# Design review of a minibinder against RecX

The target was the regulatory protein RecX from Acinetobacter.

Target sequence: MSFWQKLFMANQQQNEQKNQIACVENDCSCKSNDQLLSALLKAQDEDVIVGIKKVLMSRGYSRKELNQLQHPPIQ

Starting binder: SAAEAAAEAEERDARSKRAITRLALRYVDTHEMPARELRMGLSFVRMLADQVRRQAREAKVKKFARAFGRIYKRLLRIIRKLERKLRALQ

The two are predicted to dock like this:
Amino acid sequence: MSFWQKLFMANQQQNEQKNQIACVENDCSCKSNDQLLSALLKAQDEDVIVGIKKVLMSRGYSRKELNQLQHPPIQ
Amino acid sequence: SAAEAAAEAEERDARSKRAITRLALRYVDTHEMPARELRMGLSFVRMLADQVRRQAREAKVKKFARAFGRIYKRLLRIIRKLERKLRALQ
């Protein structure tokens, strides 16, 4: 794959990811915080995880708070 | 908030296009290319410049309009470099 083809693919991948995240955000917009927190803990797809986190952060959750819920500290 | 989430998405996009622009400029400055590869580069950089120009024009937040505007100006310089190199082969 040529250098220019690699740059083209990188730009297309960014555009695709932006579109997928926007779709997840739209689907999440009508759900309660409890529903979104449950979905966050179950999600495996990175684009789904990012979209859920963006909606929860728009509703007042911090990134640190959401990361701790997703990855609790080891005791 | 919704405004912070939208700003984060735009910042990520600007960062990606800035990185792509830097890689393109470095490659043009450090590699010799045959005419076919120069034309491929022109096609890509012109397409990206058109996209970035539109993003700068449509940005709702001044800092993003400026960020995409700066990226656009750099892409125009790369286009001029590629055009000069292609003329030199003809």

All structures were predicted, and each verdict on whether a change strengthened, weakened or maintained binding came from computation rather than measurement.

## Helices 1 and 2 beside target W4 and N11

Trial 1 made the replacement A24->Y in binder helix 1, and predicted binding was essentially unchanged. Alanine had touched only target W4, whereas tyrosine also reached target F3 and L7 and hydrogen-bonded to the backbone of W4 and F8. However, the pose shifted, trading salt bridges to target K18 for hydrogen bonds to target N11 and N15. Gains and losses may have cancelled, and the starting design remained the incumbent.

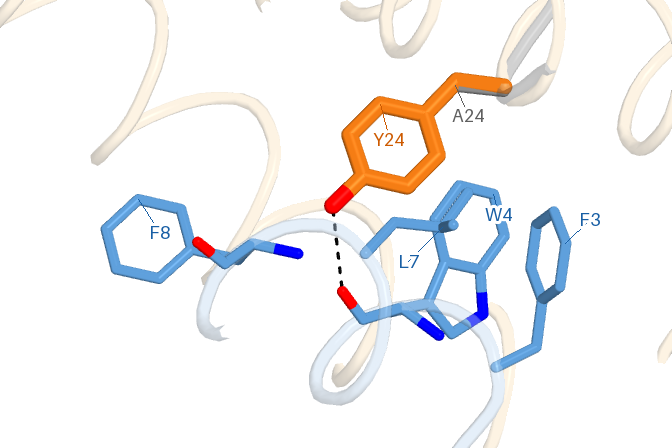
A24->Y beside target F3, W4, L7 and F8, with the old binder laid onto the new pose (old side chain gray, new one orange, target residues blue). Dashes in these pictures mark polar contacts in a single prediction; the text counts only contacts that most of the models share.

Trial 2 combined K17->Y and V28->Y in helix 1 with E37->W in helix 2, and predicted affinity fell. Binder K17 had hydrogen-bonded to target N11, while binder V28 and E37 had lain against target W4. The aromatic rings may have crowded this surface, but the variant could not be placed reliably, so the cause stayed open.

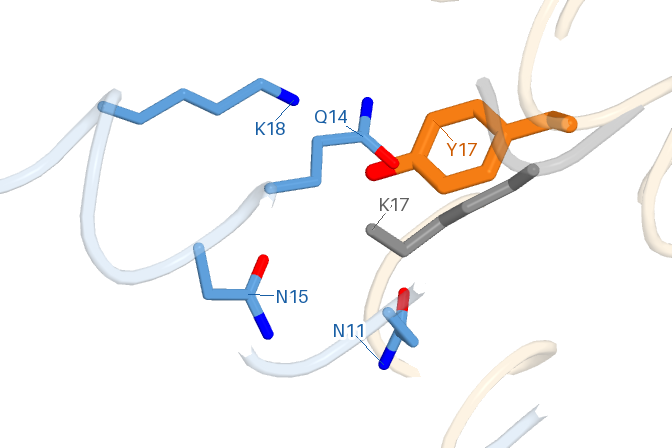
K17->Y with target N11, Q14, N15 and K18.

With A24->R and Y27->W in trial 3, computed binding went down. Both original residues had bordered target W4, and the tyrosine had also met target F3. Larger side chains might have fitted poorly there, although no dependable pose emerged to show it. The incumbent stood.

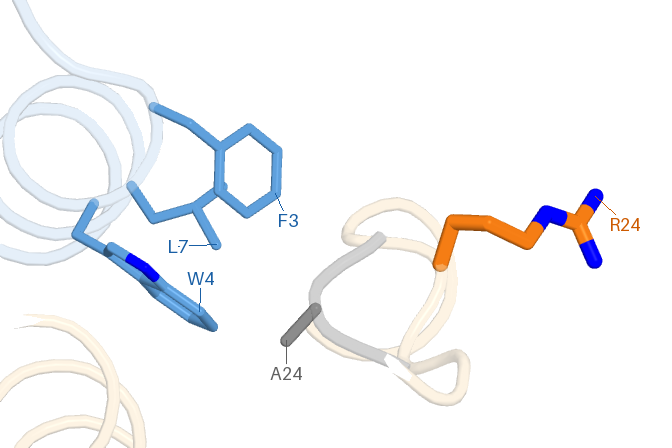
A24->R near target F3, W4 and L7, with the variant laid onto the earlier design's pose.

## Helix 1 from its N-terminus to its middle

Trial 4 introduced E8->D and I20->L, and predicted binding was improved. The shorter acid kept its salt bridge to target R63, while leucine stayed against target N11 and gave up target L7. Binder E4 now engaged target M57 and R63, and binder S1 formed a backbone hydrogen bond with target Y61, although binder E10 lost its salt bridge to target K18. A better-seated N-terminus plausibly explained the gain, but neither replacement was tested alone. Both entered the incumbent.

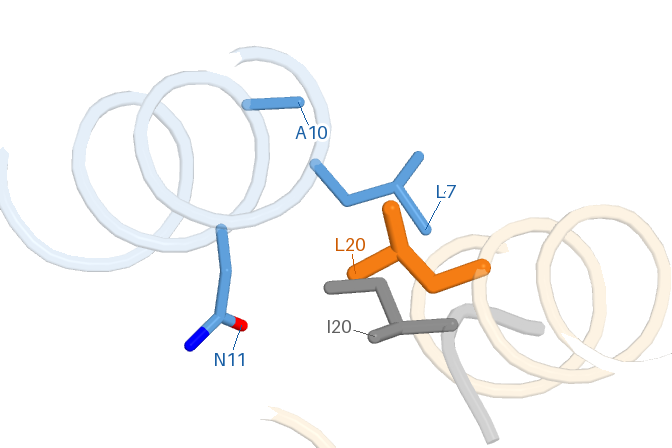
I20->L with target L7, A10 and N11.

The variant in trial 5, carrying S1->Y and V28->M, was predicted to bind worse. Methionine preserved the contact with target W4. Tyrosine, however, only grazed target M57, where serine had made backbone hydrogen bonds with target M57 and Y61. Binder E4 and A5 also lost contacts in that region, which suggested a loosened N-terminus. Neither replacement was kept.

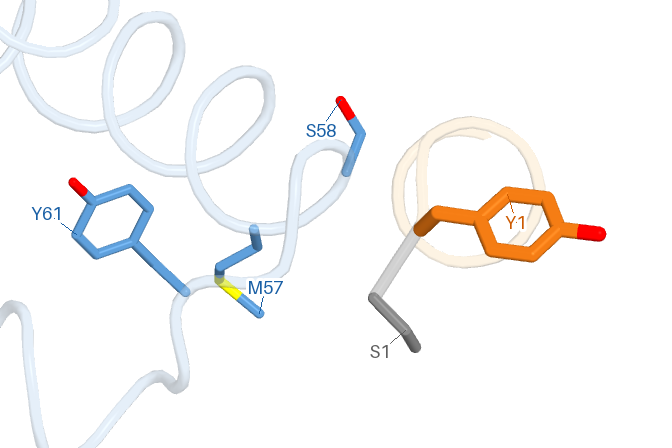
S1->Y with target M57, S58 and Y61.

Trial 6 tested D13->E alone, and predicted affinity rose. The local contacts did not explain this: aspartate had formed a salt bridge with target K18, which the longer glutamate hardly touched. Farther away, binder E4 gained contact with target S62 and a hydrogen bond to the backbone of target R63, while binder A2 and A5 left target S58 and K54, respectively. The benefit may thus have been indirect. E13 was carried forward.

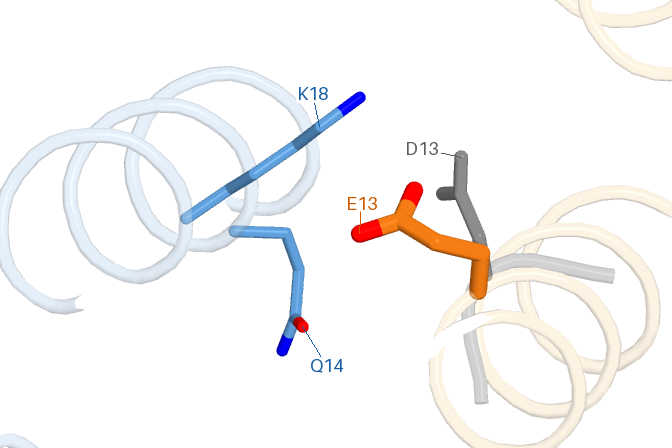
D13->E with target Q14 and K18.

In trial 7, E4->Q, E13->Q and L20->A together sharply reduced predicted binding. They removed negative charges near target R63 and K18 and trimmed the side chain resting on target N11. Any of these could have mattered, and without a trustworthy pose the new contacts were unknown. The incumbent was retained.

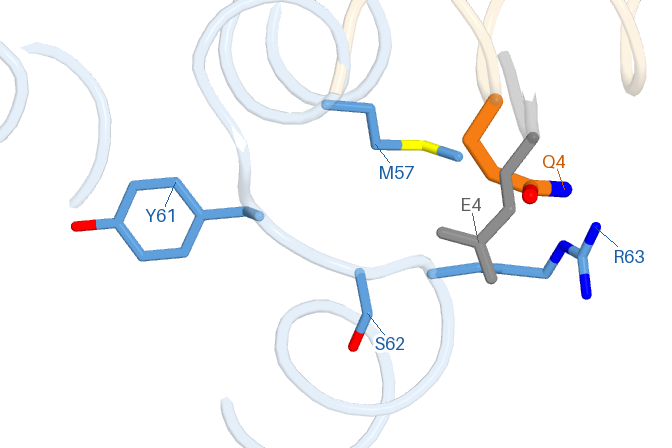
E4->Q near target M57, Y61, S62 and R63, with the variant laid onto the earlier design's pose.

Trial 8 made only E4->L, and computed binding went down. Glutamate had lain against target M57, S62 and R63 and hydrogen-bonded to the R63 backbone. Leucine, whose side chain cannot form hydrogen bonds, merely brushed M57, and binder S1 and A2 lost backbone hydrogen bonds to target Y61 and M57. The glutamate therefore appeared to steady its neighbours, and it stayed.

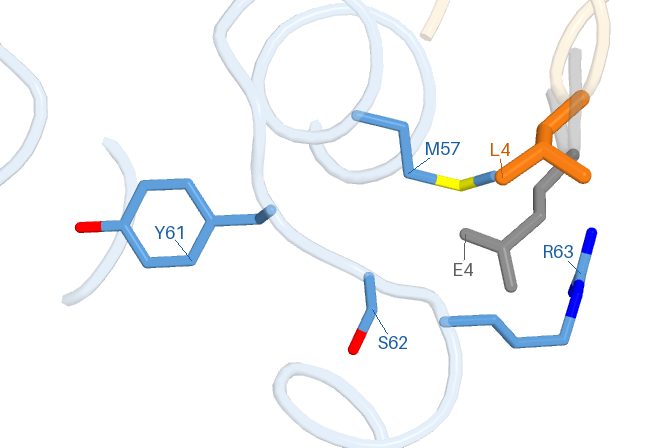
E4->L with target M57, Y61, S62 and R63.

Trial 9 paired A9->D with L23->E, and the design was predicted to bind better. Alanine had scarcely reached target K54, but aspartate settled against it in a salt bridge. Glutamate kept leucine's contact with target L7, presumably through its methylene groups, while binder E4 lost contact with target M57. The new charge pair was the likeliest contributor, though it was not isolated. This variant became the incumbent.

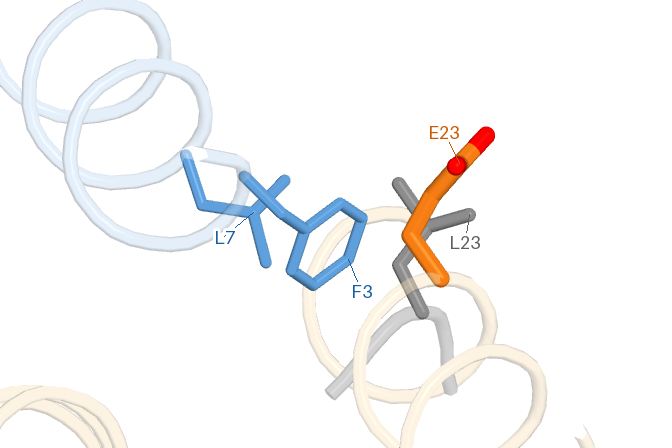
L23->E with target F3 and L7.

Trial 10 brought together E4->Y, E23->Y and, in helix 2, V45->L; predicted affinity fell steeply. Binder positions 23 and 45 still met target L7 and W4, respectively. Binder Y4 lay on target M57 and S62 but lacked glutamate's salt bridge and hydrogen bonds to target R63, and binder S1 lost its bond to target Y61. The resemblance to trial 8 pointed to position 4 without clearing the other replacements. None was adopted.

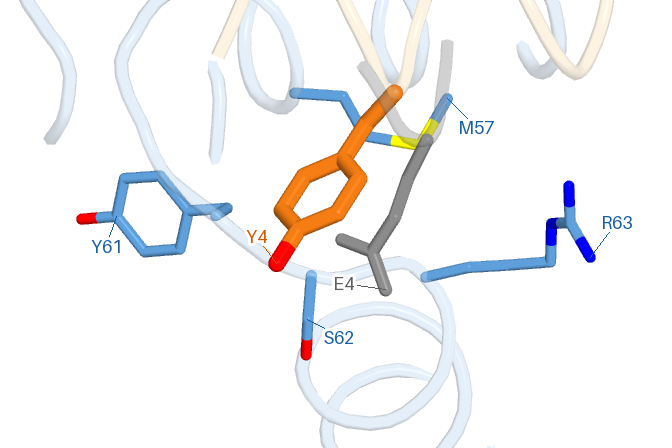
E4->Y with target M57, Y61, S62 and R63.

After E13->D and S16->A in trial 11, predicted binding was about the same. Aspartate restored the salt bridge to target K18, and alanine sat against target Q14 as serine had. Reversing trial 6 thus had no clear cost here, perhaps because alanine compensated or because the preference at position 13 depended on its surroundings. The incumbent did not change.

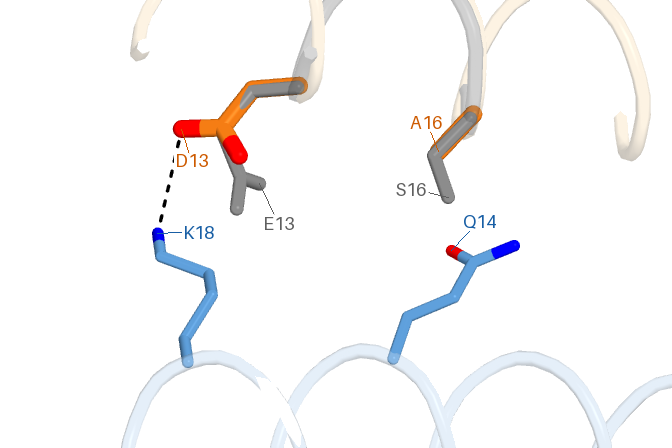
E13->D and S16->A with target Q14 and K18.

## Helix 2 and the surrounding helices

Trial 12 made V28->L in helix 1 and L48->N in helix 2, and predicted binding was reduced. Binder position 48 remained at the fringe of target N11. Leucine, though larger than valine, made less contact with target W4, and binder Y27 and E37 also lost their packing against that ring. The site around the tryptophan seemed to have been disturbed, and the pair was dropped.

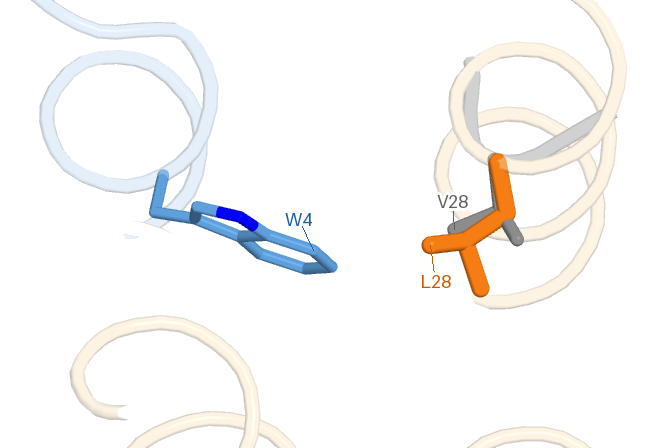
V28->L with target W4.

Trial 13 placed G41->Y and F44->L in helix 2, and computed binding went down sharply. Glycine had barely met target W4, whereas tyrosine contacted target F3, W4 and L7. Leucine kept phenylalanine's contacts with target L7 and F8 but lost W4, as did binder A24, Y27 and V28. Tyrosine may have filled space the tryptophan needed, or the missing phenyl ring may have left it unsupported. The incumbent kept G41 and F44.

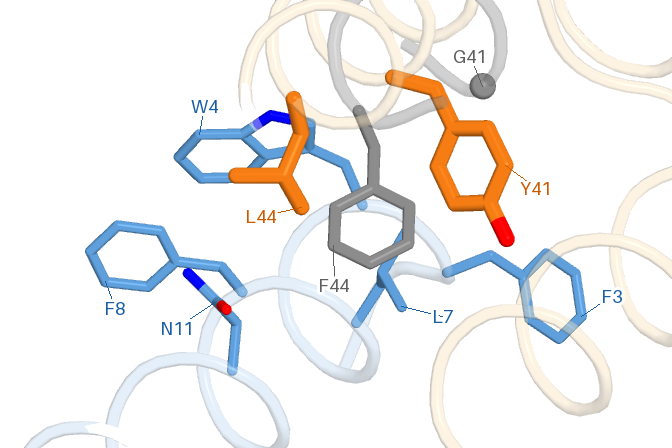
F44->L and G41->Y with target F3, W4, L7, F8 and N11.

With D9->L in helix 1 and Q51->R in helix 2, the trial 14 variant was predicted to bind far worse. Leucine still touched target K54 but could not pair with its charge. Arginine lost glutamine's hydrogen bond to target N11 and found no lasting partner, and binder M47 left target F8. New nonpolar contacts near the binder's N-terminus apparently could not offset these losses, and the variant was discarded.

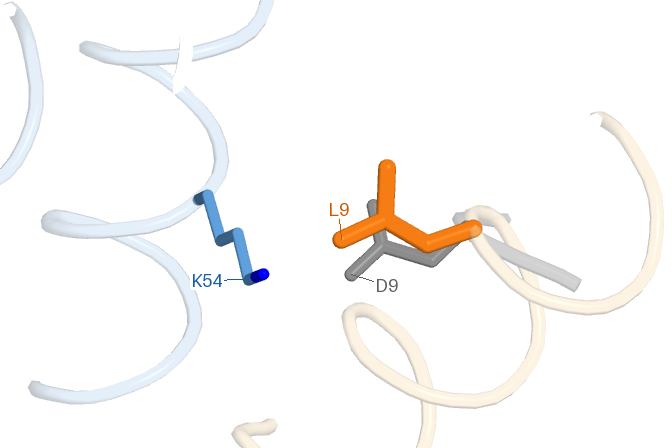
D9->L with target K54.

Trial 15 made R87->A in helix 3, and predicted affinity held about level. Neither side chain had a persistent target contact, consistent with a position outside the interface. The incumbent retained arginine.

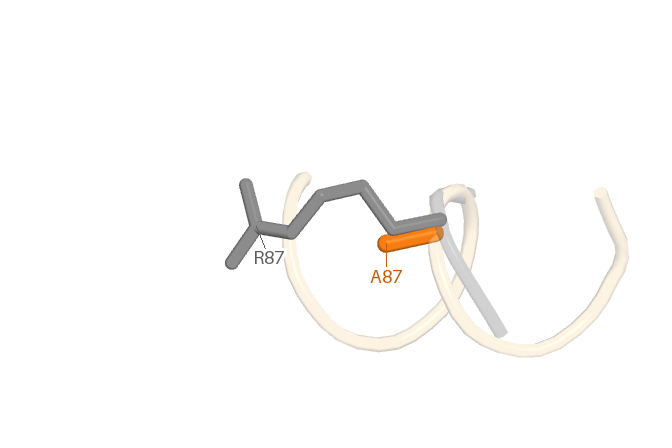
R87->A, with no target residue close enough to be drawn.

In trial 16, M40->Q in helix 2 left computed binding roughly unchanged. Methionine had touched target W4 and Q5, while the similarly sized glutamine touched only W4. The Q5 contact therefore seemed to contribute little. Methionine stayed in the incumbent.

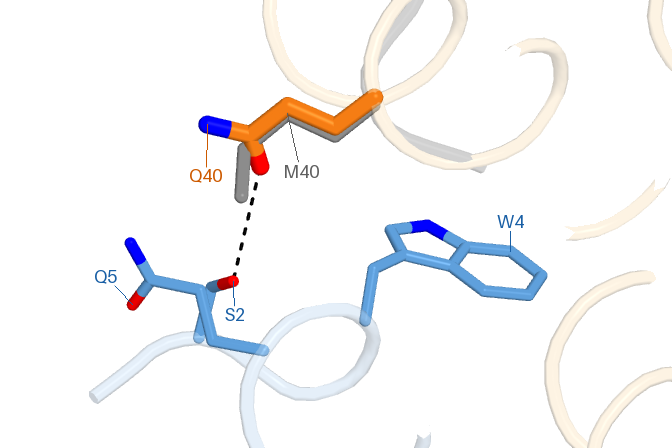
M40->Q with target S2, W4 and Q5.

Trial 17 combined A6->I and S16->A in helix 1 with E37->D in helix 2, and predicted affinity rose. Binder position 6 had no stable target contact before or after, and position 16 stayed against target Q14. Aspartate kept the backbone hydrogen bond to target W4 and exchanged glutamate's packing for further hydrogen bonding to that residue, while the backbone of binder E4 lost a bond to target R63. The shorter acid may have suited its site better, but the contributions were not separated. All three replacements were kept.

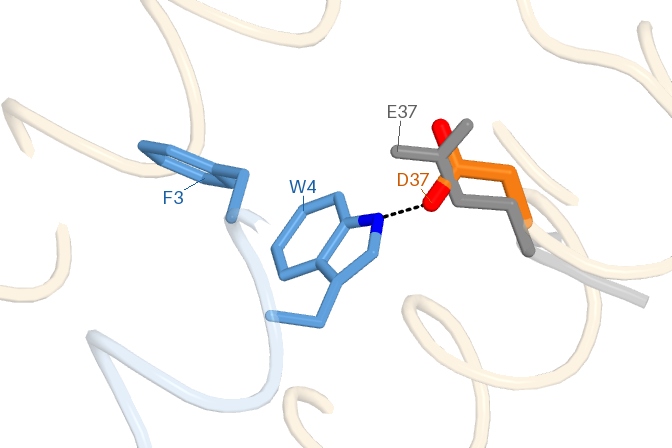
E37->D with target F3 and W4.

## The interface as a whole

The trial 17 design was the best overall, with a confidently modelled interface and far better predicted binding than the start. It carried A6->I, E8->D, A9->D, D13->E, S16->A, I20->L, L23->E and E37->D.

Final binder: SAAEAIADDEEREARAKRALTREALRYVDTHEMPARDLRMGLSFVRMLADQVRRQAREAKVKKFARAFGRIYKRLLRIIRKLERKLRALQ

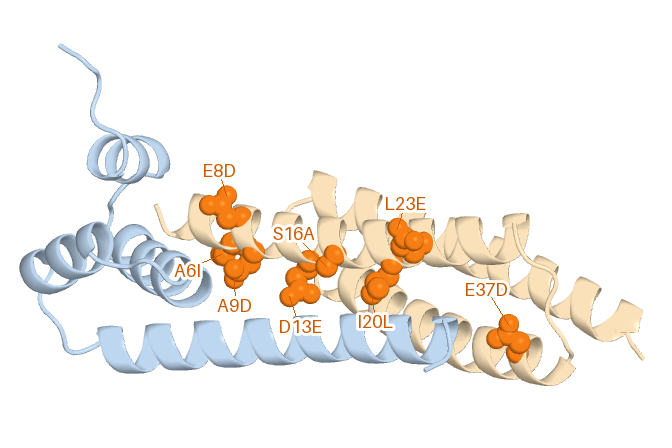
The whole final complex, with the target pale blue, the binder pale orange and side chains that differ from the start as orange spheres.

The predictions favored a close-fitting, mostly nonpolar site for target W4, lined by binder A24, Y27, V28, M33, M40, F44 and V45, with D37 supplying hydrogen bonds. Binder F44 and M47 covered target F8. Tyrosine at position 24 and glutamine at 40 were tolerated, but every variant that enlarged V28 or G41 had reduced predicted binding, always alongside other replacements.

Along the same target helix, the favored design placed L20 and a hydrogen-bonding Q51 against target N11, and a small residue at position 16 against target Q14. Binder E13 supplied an acid that, in the final model, formed a salt bridge with target K18.

At the binder's N-terminus, the predictions favored acids opposite basic residues: E4 and D8 for target R63, and D9 for target K54. Binder S1 and A2 added backbone hydrogen bonds to target Y61 and M57. The predictions argued against removing the charge at position 4 and, less directly, against removing it at position 9, putting a bulky residue at position 1, or giving up F44 or Q51.